# Side-chain chemistry at a minibinder interface with a CheY-family response regulator

The target is a two-component response regulator of the CheY subfamily from Bacteria division CPR2.

Target sequence: MKKVLIVEDNELLRTALGKGLLGLGFDVEAATNGQEGLEAAKKAGGDLSIILCDVMMPVMDGFQMLREIKQDPVLRRIPFVFLTAIGDLDRMEKGRELGVADFLIKDNVDLDKLTEVINKYA

Starting binder sequence: MSEQERKREQVREAGRVAIRMFARRLGLTEEQVAEEFELFVDEILEALDDPEALEEILDRFLESLR

The two are predicted to dock like this:
């Protein structure tokens, strides 16, 4: 069973993503910001199959979290995918430089697309 | 626009992603799902800081589409 960490500060979207992925048979853990996400990833370690993370969040944003993940020799192997709003598209080059696996645009995402991405990288 | 109406619109905007996620899977149009979602907007707004309540509301919303 693939374990997905969702890092998203919007309460409705985080809950809907979690319910959608659980309904598809994934194991799901959720965090509300990059700091919680990093703590969850450290706790799960190698059991985590993929991280789906928003770019703009309070406390620790997605880039800060990605940087921390890539510095850890166990966690840096976990595929890290950004969920980004259209307004954040100019940040894609920075994400690629930091080693993000892919970007999904939240305005266009559905459960089929999420499954496709999870299966591609995880 | 009042603060409450602004908050409702924020719920609708976030809900649009959820609507898209589930409409195709259920064989419904986004409009059909959005119409049903509207009946839950006020409940969702009141439950944003209560994850268990929000999960229950979303369960009822999804059940109403069957």
């Amino acid at each position: 069973m693939k374990k997905v960490l969702i890092v998203e500060d919007n309460e409705l979207l985080r809950t809907a993503l979690g319910k959608g992925l659980l309904g598809l048979g994934f194991d799901v853990e959720a965090a509300t910001n990059g700091q919680e996400g990093l703590e969850a990833a450290k706790k799960a370690g190698g059991d985590l199959s993929i991280i789906l993370c928003d770019v703009m969040m309070p406390v620790m944003d997605g880039f800060q979290m990605l940087r921390e993940i890539k510095q850890d020799p166990v966690l840096r192997r976990i595929p890290f995918v950004f969920l980004t709003a259209i307004g954040d598209l100019d940040r894609m080059e920075k994400g690629r430089e930091l080693g993000v696996a892919d970007f999904l645009i939240k305005d266009n995402v559905d459960l089929d697309k999420l499954t496709e991405v999870i299966n591609k990288y995880a | 626009m009042s603060e409450q109406e602004r908050k409702r619109e924020q719920v609708r905007e976030a809900g649009r992603v959820a609507i898209r996620m589930f409409a195709r899977r259920l064989g419904l149009t986004e409009e059909q799902v959005a119409e049903e979602f509207e009946l839950f907007v006020d409940e969702i707004l009141e439950a944003l800081d209560d994850p268990e309540a929000l999960e229950e509301i979303l369960d009822r919303f999804l059940e109403s589409l069957r």

All structures described here, and all judgements of whether binding rises, falls or holds, are computed rather than measured.

## The third helix and the preceding loop

The first design introduces L62→A in the binder's third helix, where leucine grazes target K19. Carrying this mutation, the binder is predicted to bind more weakly than the starting design, which remains the current lead. No reliable pose emerges, but leucine may supply hydrophobic bulk that alanine lacks.

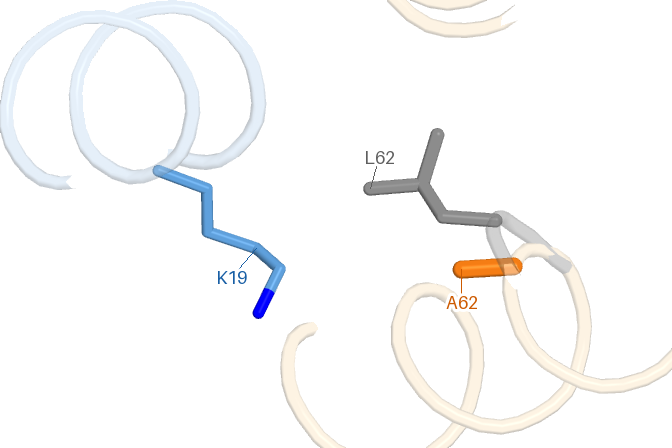
L62→A near target K19, with the old side chain in gray, the new one in orange and target residues in blue. Only one of the repeated predictions is pictured each time, with dashes for its possible hydrogen bonds; the discussion ignores those that don't recur across predictions.

D49→G and D50→S replace binder loop residues that have no steady contact with the target. Incorporating them is expected to boost affinity, and the design becomes the current lead. Target E11 now forms a hydrogen bond with the G49 backbone, packs against binder L48 and brushes S50. Removing negative charge plausibly lets the loop approach this glutamate, although the mutations cannot be credited separately.

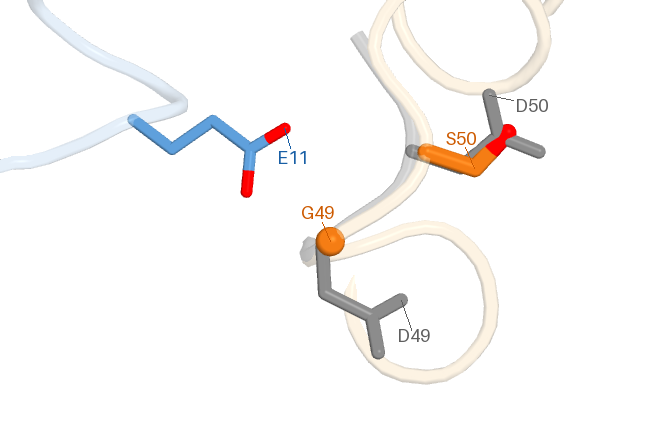
D49→G and D50→S near target E11.

In the third helix, E55→S changes a residue that lightly touches target T15 and K19, and L58→V one that packs against target L12, T15, A16 and K19. The pair is predicted to enhance affinity and is carried forward. S55 hydrogen-bonds to target K19, while V58 retains only T15 and K19. Shorter side chains may let the helix sit more comfortably.

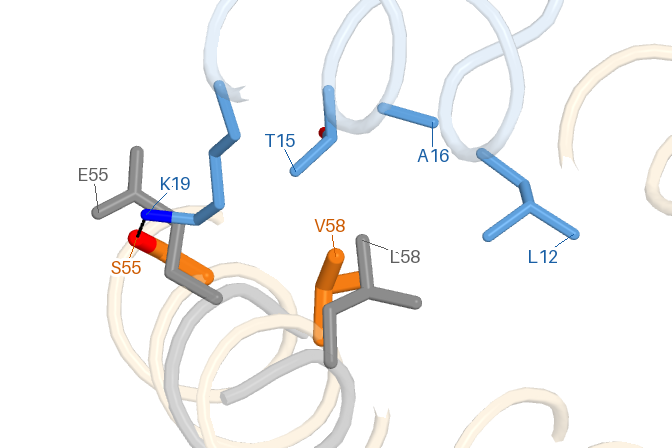
L58→V and E55→S with target L12, T15, A16 and K19.

L62→K alters a leucine that now packs against target K19. With it, the binder is predicted to be severely impaired, and the mutation is discarded. The complex cannot be placed with confidence. Hydrophobic bulk is again lost, and the new positive charge may also repel the target lysine.

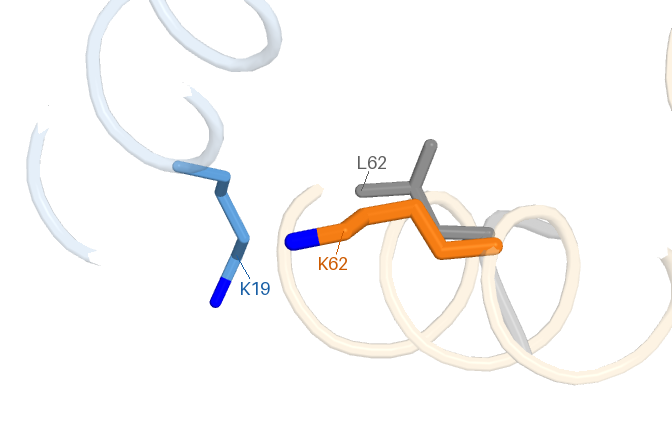
L62→K beside target K19.

## The first helix and its partners

Binder R25 packs against target L111 and forms a salt bridge with D112, while binder D59 packs and pairs with target K19. Incorporating R25→M and D59→E is expected to reduce affinity greatly, so neither is kept. M25 still meets target L111, but E59 only skims K19, and both salt bridges disappear. Binder M21 also loses target A16, and binder F22 loses G20 and L111. The loss may therefore reflect disturbed packing as well as charge.

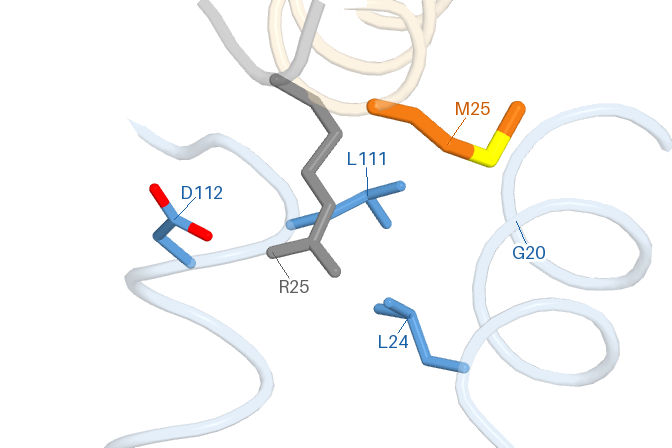
R25→M with target G20, L24, L111 and D112.

V17→Y replaces a valine lying against target L13 and K106, and V58→T one against target T15 and K19. Together they are predicted to leave affinity about the same, and the current lead stands. Both positions keep their partners, Y17 reaches target D107, and the binder's A14 backbone bonds to target N10. These gains may be offset as binder M21 leaves target D110 and binder F22 leaves G20 and L111.

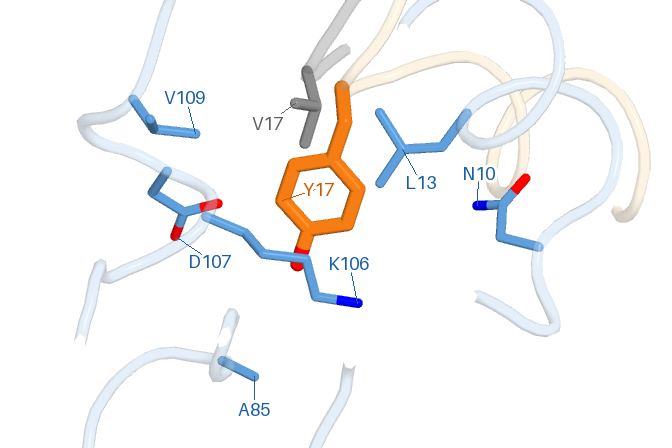
V17→Y with target N10, L13, K106 and D107.

V17→I changes the same contact with target L13 and K106. The binder carrying it is essentially unchanged in predicted binding, and valine is retained. Isoleucine meets the same partners, suggesting that its extra carbon is tolerated but adds little.

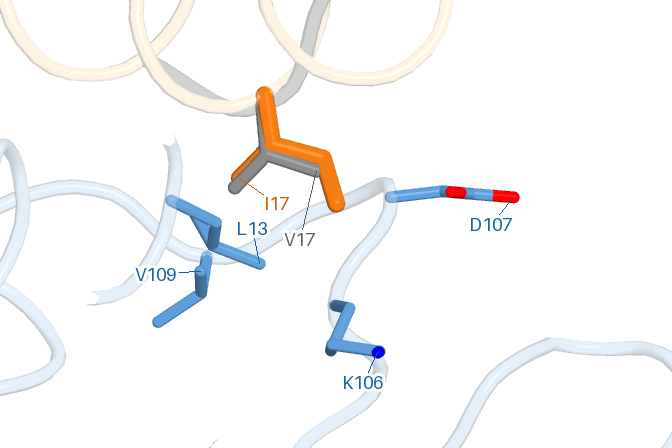
V17→I with target L13, K106, D107 and V109.

Binder M21 lies among target A16, L17, D110 and L111, and its neighbour F22 rests on target G20 and L111. Introducing M21→S and F22→M is expected to cut affinity sharply, and the pair is dropped. S21 touches target L111 and hydrogen-bonds to its backbone but loses the other partners, while M22 makes no steady contact. A polar bond probably cannot repay the lost hydrophobic burial.

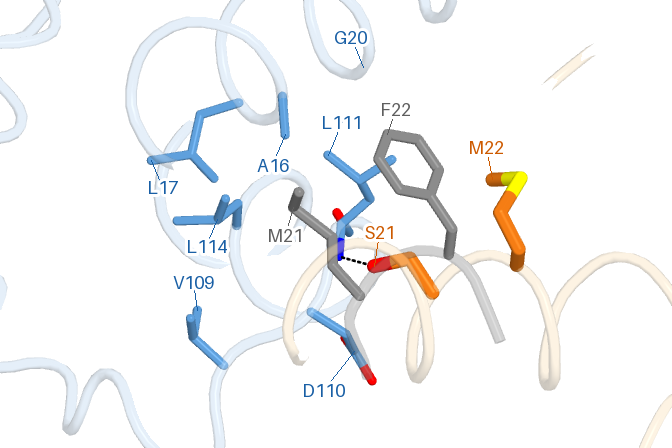
M21→S and F22→M with target A16, L17, G20, D110 and L111.

M21→N alters the same buried methionine, while S50→D restores an acid where serine brushes target E11. Compared with the current lead, this design is predicted to have much lower affinity and is set aside. N21 keeps target D110 and L111 and bonds to the L111 backbone, but leaves A16 and L17. D50 still barely meets target E11. An underfilled pocket is a likely cause, though charge repulsion may contribute.

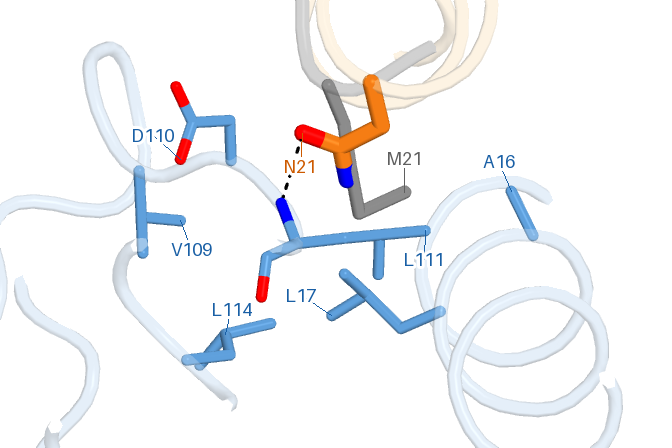
M21→N with target A16, L17, D110 and L111.

## The loop, the pocket and their margins

L48→F and L62→T replace leucines that pack against target E11 and K19, respectively. Carrying both, the binder is predicted to bind far more weakly, and the current lead stands. F48 adds target L12, and binder Q10 and V11 engage target N10 and L12. However, T62 has no steady contact, and binder F22 leaves target G20 and L111. The result fits a need for leucine's bulk at 62, without excluding a cost from F48.

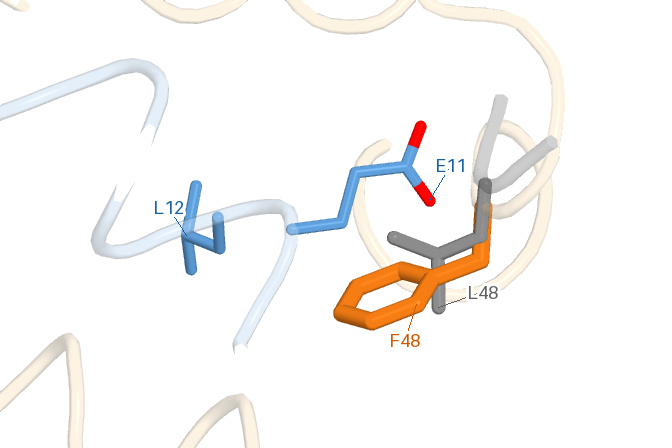
L48→F with target E11 and L12.

V17→E changes the valine on target L13 and K106, and R25→L the arginine on target L111 and D112. Incorporating them is expected to lower affinity greatly, and neither is adopted. E17 forms a salt bridge with target K106 but leaves L13 and approaches the like charge of E8. L25 packs against target D110 and L111, while binder M21 loses both. Charge at this hydrophobic position may displace the first helix.

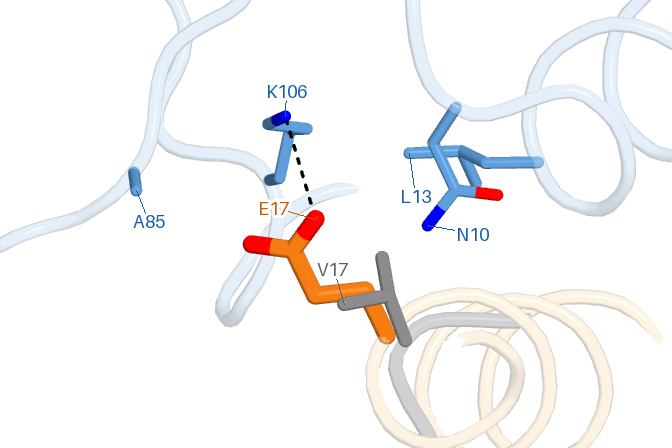
V17→E with target N10, L13, A85 and K106, showing the old binder laid onto the new pose.

M21→Q replaces the methionine among target A16, L17, D110 and L111, and L54→F a leucine against target E11. The combination is predicted to reduce affinity severely and is discarded. Without a dependable pose, contacts offer no explanation, although the result agrees with the other polar substitutions at 21.

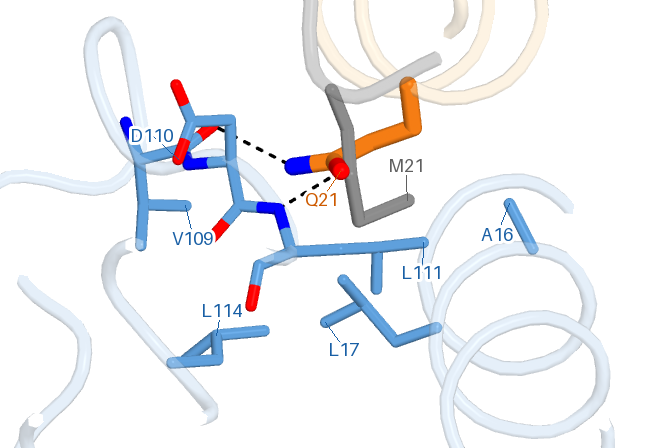
M21→Q with target A16, L17, D110 and L111.

R16→P changes a first-helix residue with no steady target contact. Carrying it, the binder is predicted to bind better, and this design becomes the current lead. Proline makes no steady contact either, but binder Q10 now packs against target N10 and hydrogen-bonds with N10 and the E11 backbone. Binder V17 releases target K106, and binder R20 stops packing against D107. Proline usually disrupts helices, so a small bend may be responsible, but the contacts do not establish this.

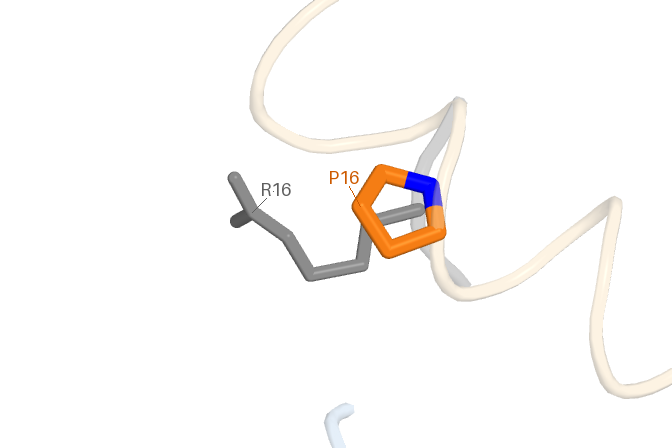
R16→P, with no target residue close enough to be drawn.

## The target segment from K106 to D112 and the adjacent helix

Binder R20 hydrogen-bonds to the backbone of target D107 and packs against N108. Incorporating R20→L is expected to reduce affinity greatly, so arginine stays. Leucine retains target N108 but cannot make the side-chain hydrogen bond. This single mutation suggests that the polar target loop favors a long, positively charged donor.

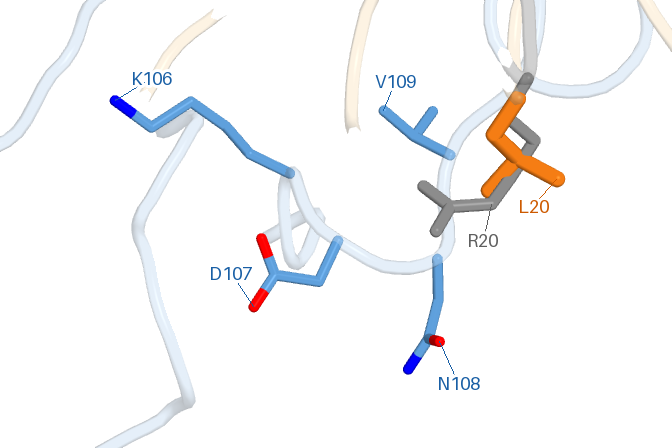
R20→L with target K106, D107, N108 and V109.

M21→F changes the methionine among target A16, L17, D110 and L111, and F22→Y the ring on target A16, G20 and L111. The pair is predicted to reduce affinity and is not kept. F21 trades target A16 and L111 packing for L13, V109 and L114, with a backbone bond to L111. Y22 adds hydrogen bonds to the backbones of target A16 and G20. These richer contacts do not explain the decline, though crowding is possible.

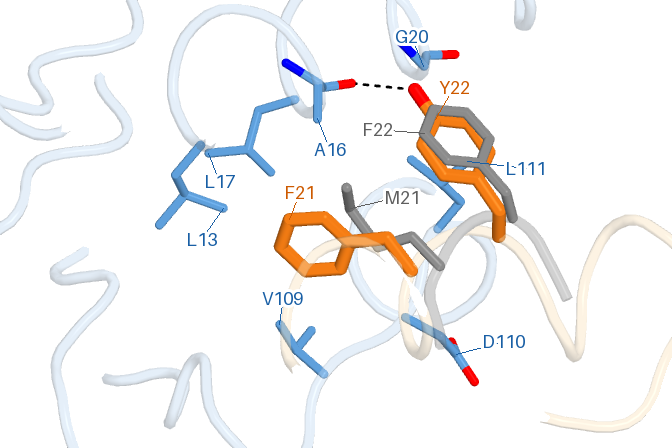
M21→F and F22→Y with target L13, A16, L17, G20, V109, D110 and L111.

R20→Y replaces the arginine at target D107 and N108, and L48→N the leucine on target E11. The resulting binder is predicted to be greatly impaired, and the current lead stands. No trustworthy pose is obtained. Losing arginine could suffice, given the leucine substitution at 20, leaving the effect of N48 unknown.

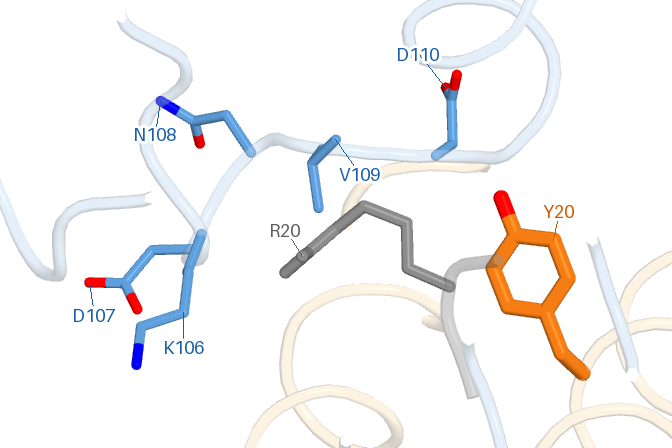
R20→Y with target K106, D107, N108, V109 and D110, showing the variant laid onto the earlier design's pose.

Binder A18 barely reaches target A16, while binder R25 now packs against target L24 and L111. Incorporating A18→M and R25→A is expected to boost affinity, and both enter the current lead. M18 packs against target L12 and A16, and A25 only grazes L111. Binder F37 loses target L12, and binder L54 loses T15. Methionine plausibly fills a hydrophobic gap, though its effect is not isolated. Arginine at 25 appears dispensable here, which cautions against blaming its removal for the earlier losses.

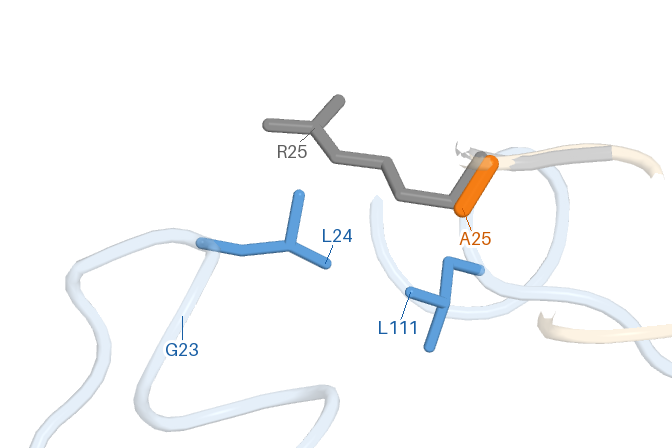
R25→A with target G23, L24 and L111.

R24→K changes a residue salt-bridged to target D110 and D112, and S55→D one hydrogen-bonded to target K19. These mutations are predicted roughly to preserve affinity and are not carried forward. K24 keeps the salt bridges, and D55 forms one with target K19. Both sites appear to accept alternative complementary side chains.

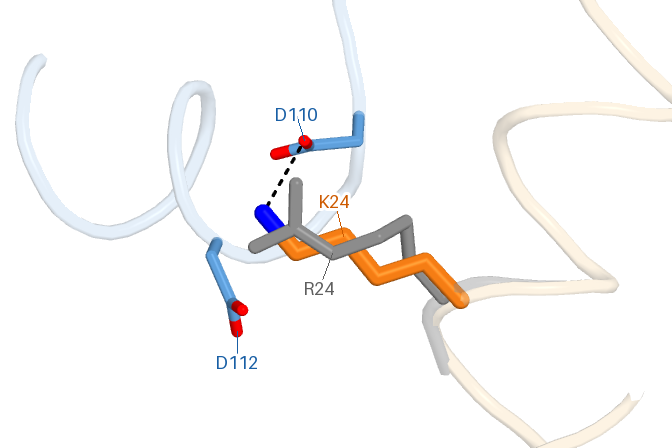
R24→K with target D110 and D112.

F22→L replaces the ring on target A16 and G20, and P51→E a third-helix residue that skims target E11. Carrying them, the binder is predicted to bind more weakly, and both are discarded. L22 makes no steady contact, while E51 remains marginal. Binder E13 also loses its salt bridge to target K106, along with its unfavorable proximity to E8 and D54. A flat ring probably covers the target glycine better than leucine, although the added acid may matter too.

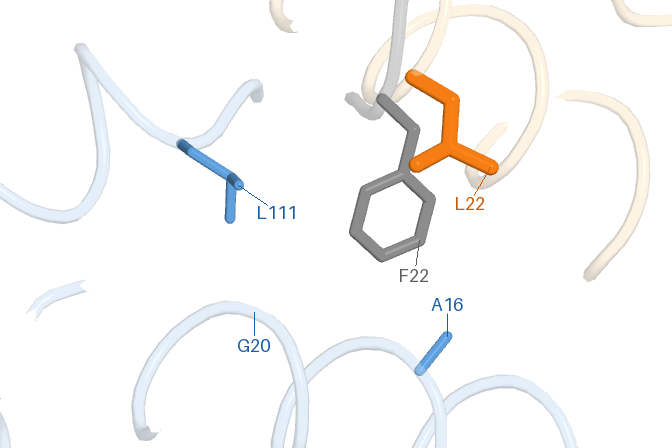
F22→L with target A16, G20 and L111.

## What the target asks of a binder

The best design carries R16→P, A18→M, R25→A, D49→G, D50→S, E55→S and L58→V. It is predicted to bind far better than the starting design, with a confidently modelled interface.

Final binder sequence: MSEQERKREQVREAGPVMIRMFARALGLTEEQVAEEFELFVDEILEALGSPEALSEIVDRFLESLR

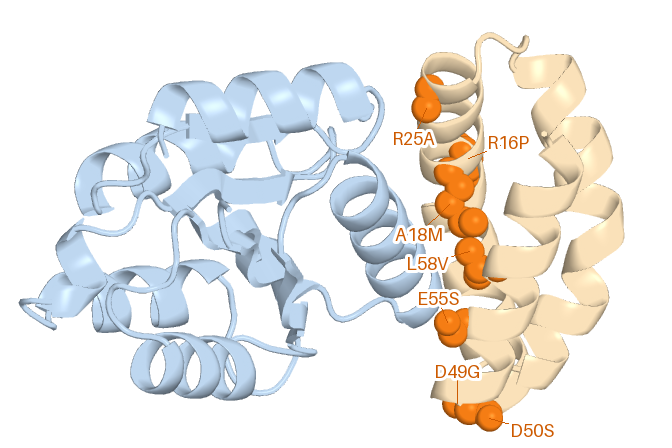
The final complex, with the target in pale blue, the binder in pale orange and side chains that differ from the start as orange spheres.

The predictions favor a hydrophobic centre covering target L12, L13, A16, L17, G20 and L111. On the binder, this means an uncharged residue such as valine or isoleucine at 17, methionine at 18 and 21, and phenylalanine at 22, although much of this evidence comes from paired mutations.

At the margins, they favor arginine at binder position 20, even though only its packing against target N108 persists in the final model, and a positive charge at 24 facing target D110 and D112. Target E11 suits a binder loop with L48, G49 and S50. Target K19 suits serine or aspartate at binder position 55, a compact residue at 58, aspartate at 59 and leucine at 62. Proline at 16 is favored in this scaffold, apparently indirectly.

The predictions argue against polar residues at binder position 21, acids at 17 or near target E11, and small or charged replacements for L62. Added hydrogen bonds and salt bridges do not appear to compensate for weakened hydrophobic packing.